# Questions on a minibinder for GrpE

The target is protein GrpE from Streptococcus agalactiae serotype Ia.

Target sequence: MSEEIKKDDLQEEVEATETEETVEEVIEEIPEKSELELANERADEFENKYLRAHAEMQNIQRRSSEERQQLQRYRSQDLAKAILPSLDNLERALAVEGLTDDVKKGLEMTRDSLIQALKEEGVEEVEVDSFDHNFHMAVQTLPADDEHPADSIAEVFQKGYKLHERLLRPAMVVVYN

Starting binder sequence: SRRLAAWRRIARTFRELMQAIRRYLRENAGDGDDRETRKFLKDLIDSLEDSVDALEDIMRRES

Backbone model:
């Protein structure tokens, strides 16, 4: 590999040897030392380019790994959003009177399995301890009093869900105000 | 993977539930007092079908 460079570099330096005393000094420094110096400079140049390319490659690999981890952390977002309406419908269906035990048990098992699968993907119900506008939507208000302080939650009309720290949908609640 | 296997089980469970609901609707045909319940159960079947389709599409993209 280093050999392909010598031919081209040597040709340029030999042309400067035109006067006897100047030629002798130039010849001594250029022909012998110049070939070795040019080879060493070329080797250093390639090493520096390699080290820079290698560092860039490591940075790209690190950034790619971090981006992949972030994508994997939230990859279930579309799945969860598609499934939450069915979970709502299962919960509504369980409130229906007069279903056979076979159908009711099937609804309960399906709801429980779905809740467990969502939890394993990192999807959890939002907390409803007190109103938080980041996670809840107040769809109705009731007047606060001594027993029901402002911002306490009276009722949950629809459960909210989050995937890790990202809200998938807010809880719809009745708030004392 | 375990994730996909769990979601495939959910899709199977949805299909089994749909069959149980269809059996109930067939065996209780003609009960006029349950018109709202029958409509809701038919709509539930449609919702479960849509969920299974969404699950299978997402699982196909991830496999």
């Amino acid at each position: 590999m280093s050999e392909e460079i010598k031919k081209d570099d040597l040709q340029e330096e030999v042309e400067a040897t035109e006067t006897e005393e100047t030629v002798e000094e130039v010849i001594e420094e250029i022909p012998e030392k110049s070939e070795l110096e040019l080879a060493n400079e070329r080797a250093d140049e390639f090493e520096n380019k390699y080290l820079r390319a290698h560092a860039e490659m490591q940075n790209i690999q690190r950034r790619s790994s971090e981006e992949r981890q972030q994508l994997q952390r939230y990859r279930s977002q579309d799945l969860a959003k598609a499934i939450l309406p069915s979970l709502d419908n299962l919960e509504r269906a369980l409130a229906v009177e007069g279903l056979t035990d076979d159908v009711k048990k099937g609804l309960e098992m399906t709801r429980d399995s779905l809740i467990q699968a969502l939890k394993e993907e990192g999807v959890e119900e939002v907390e409803v301890d007190s109103f938080d506008h980041n996670f809840h939507m107040a769809v109705q208000t009731l007047p606060a009093d001594d027993e029901h302080p402002a911002d306490s939650i009276a009722e949950v009309f629809q459960k909210g869900y989050k995937l890790h720290e990202r809200l998938l949908r807010p809880a719809m609640v009745v708030v004392y105000n | 993977s375990r994730r996909l296997a769990a979601w495939r089980r959910i899709a199977r469970t949805f299909r089994e539930l749909m069959q149980a609901i269809r059996r109930y609707l067939r065996e209780n045909a003609g009960d006029g007092d349950d018109r709202e319940t029958r409509k809701f159960l038919k709509d539930l079947i449609d919702s479960l079908e849509d969920s299974v389709d969404a699950l299978e599409d997402i699982m196909r993209r991830e496999s």

Every structure and binding outcome here comes from computation, and none from experiment.

## The second helix

Q: What happens when the starting binder, our first parent, takes T to V at position 37, S to L at position 47 and L to W at position 55?

A: Predicted affinity falls sharply, and the binder cannot be placed reliably. Leucine cannot replace serine's hydrogen bond to target S86, and tryptophan may crowd target L79 and I83, but neither effect is isolated.

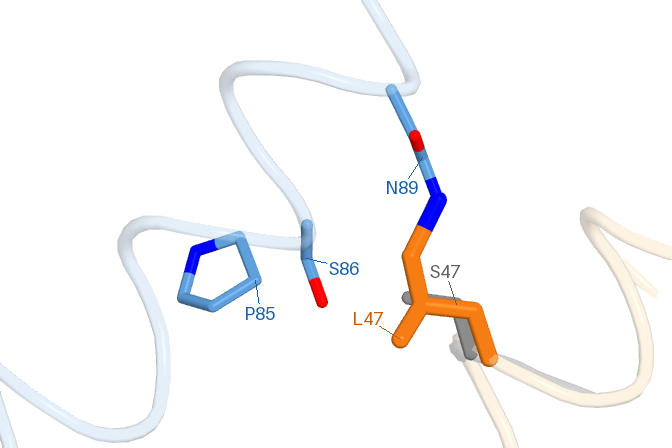
S to L at position 47, with the old side chain gray, the new one orange, and target P85, S86 and N89 blue. The close-ups each come from a single predicted structure, whose polar contacts are dashed; a bond that most other predictions lack is treated as absent in the text.

Q: What about T to A at position 37 alone?

A: It scores below the parent. Both side chains touch target V96, so that contact does not explain the drop. Elsewhere, among other shifts, binder I10 loses target L114 and binder T13 loses target T110.

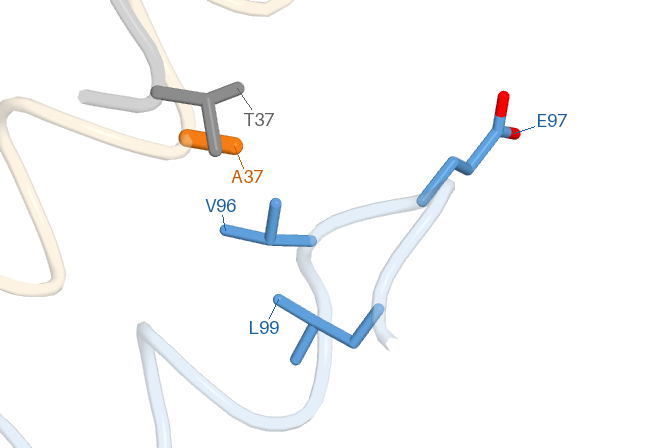
T to A at position 37, beside target V96, E97 and L99.

## Both ends of the interface

Q: How does R to P at position 3 fare with F to V at position 40?

A: Predicted affinity rises greatly, and this becomes the parent. Arginine, in the binder's opening loop, bonds with target S76 and E121 but sits near the like charge of target R75. Proline gives up those bonds, still touches E121 and may relieve repulsion. Valine keeps phenylalanine's contacts with target R92 and A93 and adds V96. Either mutation could drive the gain.

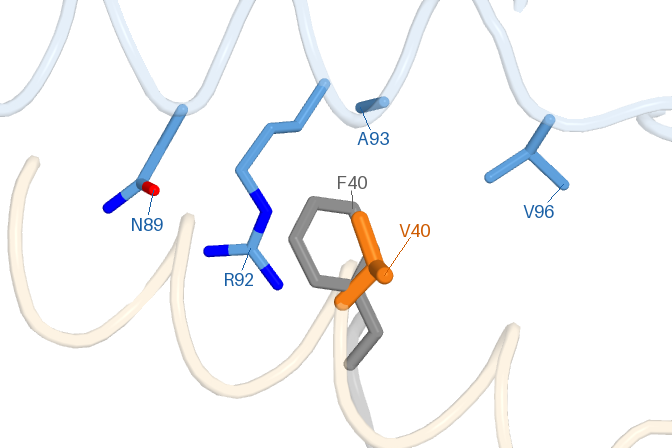
F to V at position 40, among target N89, R92, A93 and V96.

Q: What follows from W to M at position 7, L to Y at position 41 and I to Q at position 58?

A: The set is predicted to destabilize the complex severely, leaving no dependable structure. The parent's W7 spans target L79, I83, L114, A117, L118 and E121, a largely nonpolar surface that methionine probably covers less well. Glutamine also puts a polar group where isoleucine meets target D78 and L79.

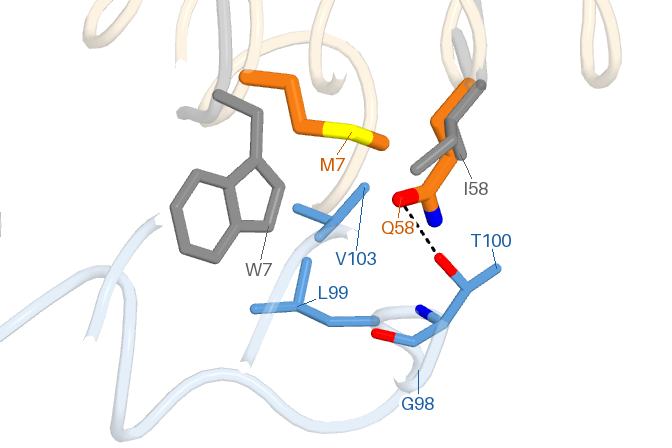
W to M at position 7 and I to Q at position 58, with the old binder overlaid on the new pose and target G98, L99, T100 and V103 drawn.

## Across the two helices

Q: Suppose we combine F to W at position 14, Y to I at position 24 and S to E at position 47?

A: This round scores far below the parent. Tryptophan trades target I83 for L90, and isoleucine keeps target V103 but loses loop residues L99 and T100. Glutamate still bonds to target N89 but leaves P85 and S86. These losses may add up.

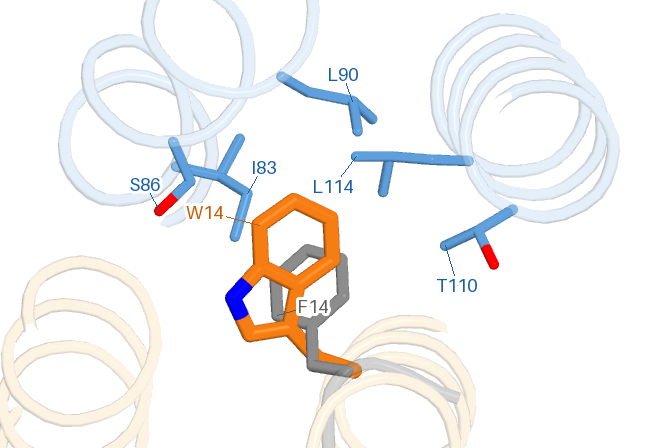
F to W at position 14, with target I83, S86, L90, T110 and L114.

Q: And A to E at position 5, Y to F at position 24 and T to A at position 37?

A: Predicted affinity hardly moves, so the parent stays. Position 5 has no lasting target contact either way, and alanine still meets target V96. Phenylalanine retains target L99, T100 and V103, suggesting that the ring matters more than tyrosine's hydroxyl.

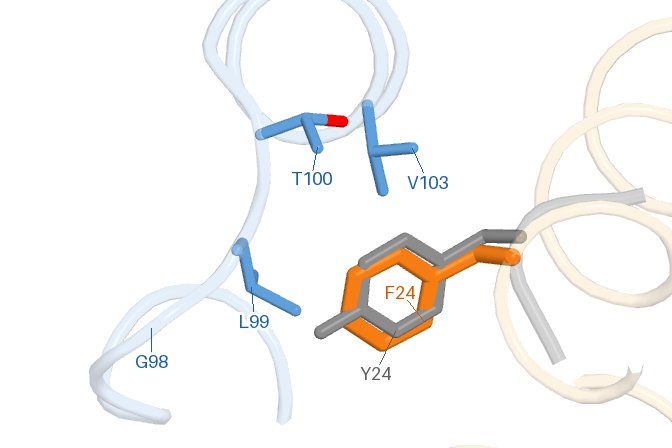
Y to F at position 24, beside target G98, L99, T100 and V103.

Q: What comes of W to Y at position 7, L to Q at position 44 and L to F at position 55?

A: The combination is computed to be highly unfavorable, and no trustworthy binding arrangement emerges. Tyrosine offers less surface than tryptophan, polar glutamine replaces a leucine lying against target N89 and L90, and phenylalanine adds bulk near target I83. Any could contribute.

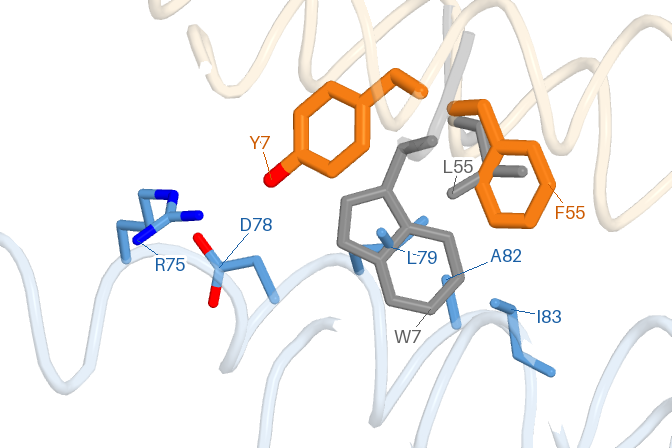
W to Y at position 7 and L to F at position 55, with the old binder overlaid on the new pose and target R75, D78, L79, A82 and I83 drawn.

Q: How does T to A at position 37 pair with K to R at position 39?

A: The pair scores level with the parent and is not kept. Alanine only grazes target V96. Lysine has no regular target partner, while arginine approaches the positive target R92, with no evident net penalty.

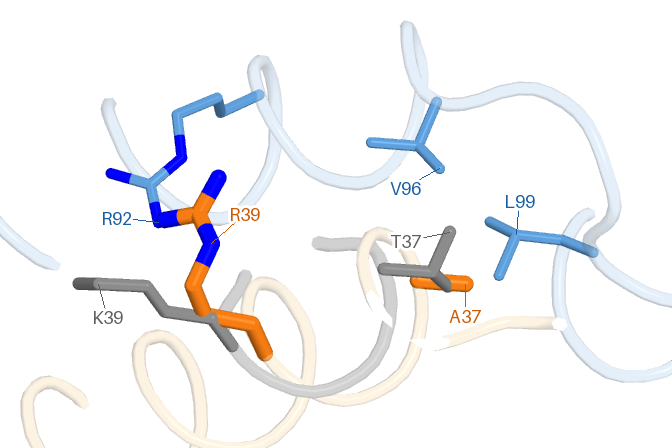
T to A at position 37 and K to R at position 39, near target R92, V96 and L99.

Q: What about T to I at position 13, T to M at position 37 and S to N at position 51?

A: Together they are expected to reduce affinity greatly, although isoleucine adds target S113 and methionine adds target L99. Asparagine keeps the hydrogen bond to target S86 but loses serine's bond to the backbone of target A82. This spot may suit only a small polar group.

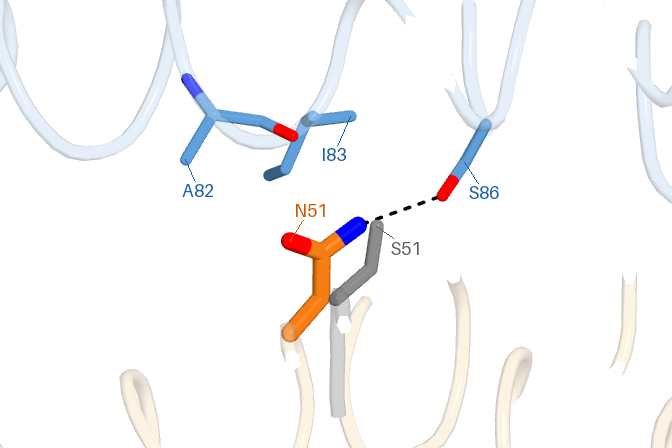
S to N at position 51, against target A82, I83 and S86.

## Around the target's loop

Q: Where do A to L at position 20, Y to F at position 24 and V to A at position 40 lead?

A: Predicted affinity rises slightly, and all three carry forward. Leucine reaches target D102 and V103, where alanine only brushes V103, and phenylalanine preserves tyrosine's contacts. Position 40 recedes from the target, while binder T37 gains a hydrogen bond to the backbone of target E97. The credit cannot be divided.

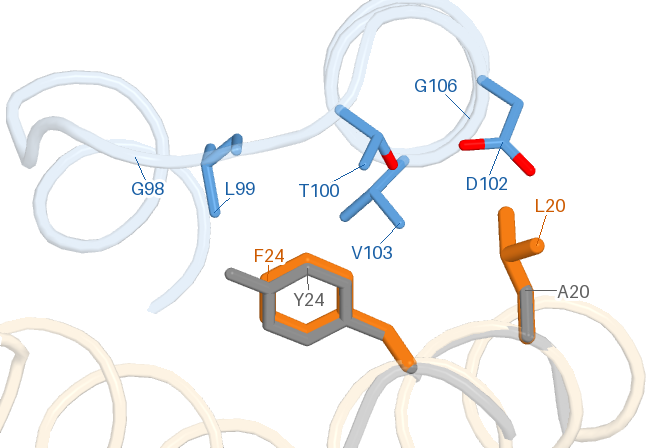
Y to F at position 24 and A to L at position 20, with target L99, T100, D102 and V103.

Q: What do T to I at position 37 and D to W at position 43 do?

A: They are computed to be about neutral, and the parent stands. Isoleucine adds target G98 and L99 but forfeits the bond to E97. Tryptophan rests against target R92 without aspartate's salt bridge. Added packing may offset the lost polar bonds.

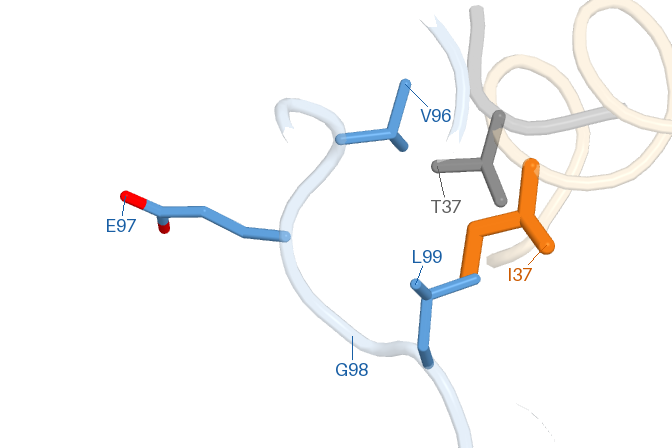
T to I at position 37, along target V96, E97, G98 and L99.

## Along the target's helices

Q: What happens with W to L at position 7 and S to W at position 47?

A: Predicted affinity falls steeply, and the binder's placement becomes uncertain. Leucine shrinks the side chain that meets target L79, while tryptophan may not fit where serine bonds with target S86 and N89.

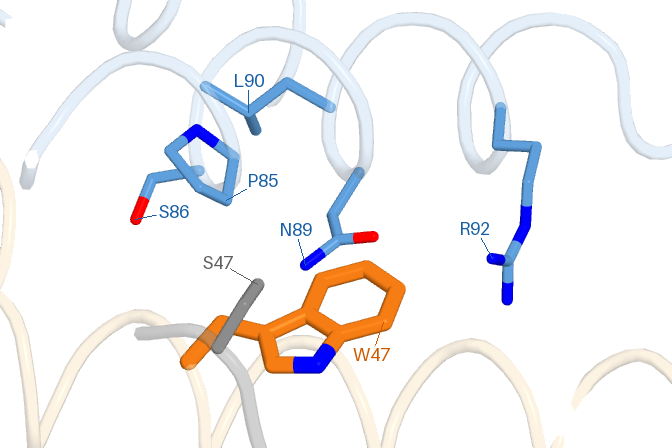
S to W at position 47, near target P85, S86, N89, L90 and R92.

Q: What happens with T to W at position 13 alone?

A: It scores slightly above the parent and replaces it. Threonine touches target T110, whereas tryptophan lies farther along that helix, over S113 and A117. Its broad ring plausibly buries more surface, though binder R61 loses a salt bridge to target D78.

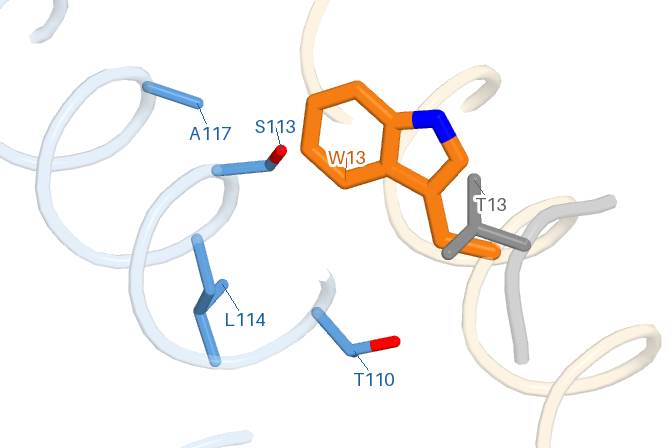
T to W at position 13, with target T110, S113, L114 and A117.

Q: How about L to H at position 20, L to F at position 41 and D to E at position 43?

A: These are predicted to destabilize the complex strongly, with no reliable model to show why. The parent's leucines touch target V103 and L99, where rigid rings may fit poorly. Glutamate keeps the charge that pairs with target R92 but alters its reach.

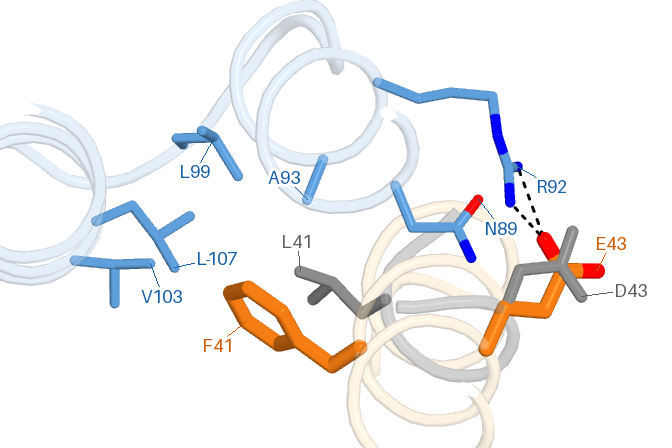
L to F at position 41 and D to E at position 43, with target N89, R92, A93, L99, V103 and L107.

Q: And A to W at position 40 by itself?

A: It is computed to be very unfavorable, and the binder finds no convincing position. Alanine only skims target R92, A93 and V96, yet light contact need not mean spare room. Tryptophan probably holds the helices apart, consistent with the earlier gains in rounds that shrink this residue.

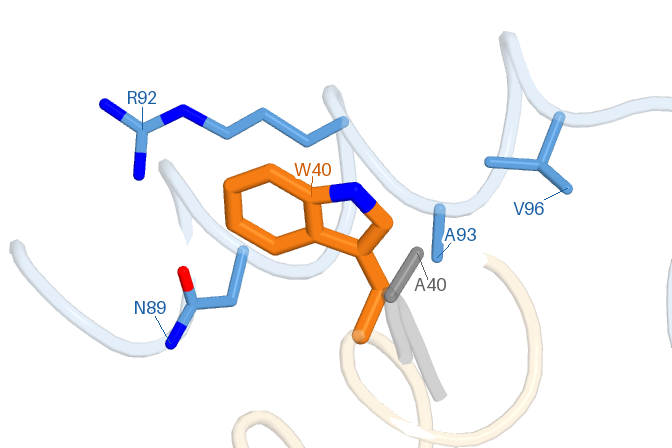
A to W at position 40, facing target N89, R92, A93 and V96.

Q: What results from A to K at position 6 with T to A at position 37?

A: Predicted affinity is essentially unchanged, and the parent remains. Where alanine simply touches target E121, lysine forms salt bridges with E120 and E121. Position 37, however, loses its bond to target E97. The effects may cancel, or exposed salt bridges may be worth little.

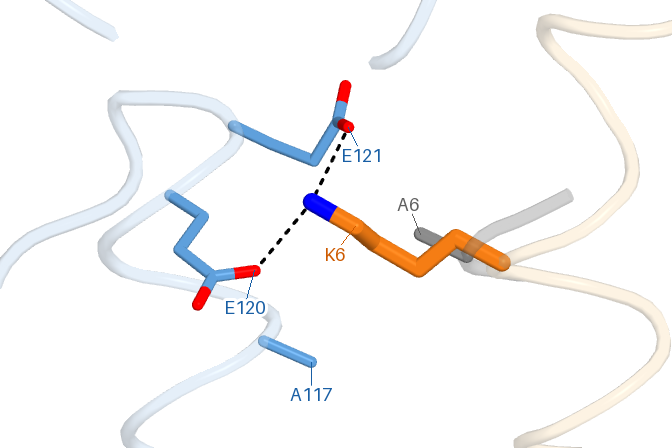
A to K at position 6, beside target A117, E120 and E121.

## The whole interface

The best design comes from round 13 and scores far above the start. It carries R to P at position 3, T to W at position 13, A to L at position 20, Y to F at position 24 and, by way of valine, F to A at position 40.

Final binder sequence: SRPLAAWRRIARWFRELMQLIRRFLRENAGDGDDRETRKALKDLIDSLEDSVDALEDIMRRES

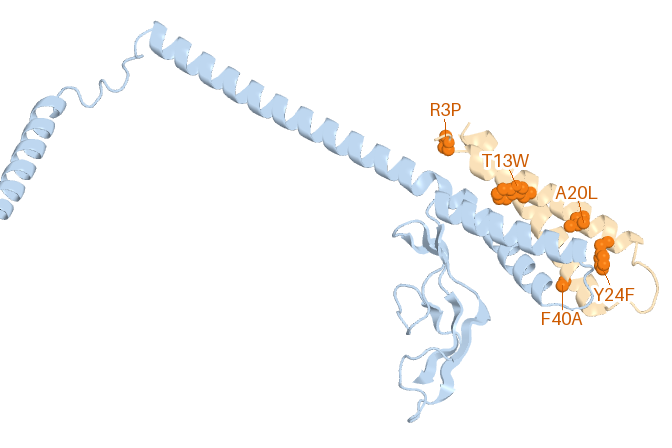
The final complex, with the target pale blue, the binder pale orange and side chains that differ from the start as orange spheres.

The predictions favor a hydrophobic face on the binder's first helix: W7 against target L79 and L118, I10, F14 and L17 along target L107 to A117, W13 over target S113, and L20 and an aromatic residue 24 by target V103. On the second helix, they favor nonpolar L41, L44, L55 and I58, with small hydrogen bonders at 47 and 51 facing target S86. Position 40 does best small. Binder T37 and D43 supply polar bonds, though some combinations lose these at no net cost.

The clearest thing to avoid is bulk at position 40. Judging only from combined mutations, the predictions also discourage shrinking binder W7, enlarging S47 or S51, and placing a positive charge at position 3 beside target R75.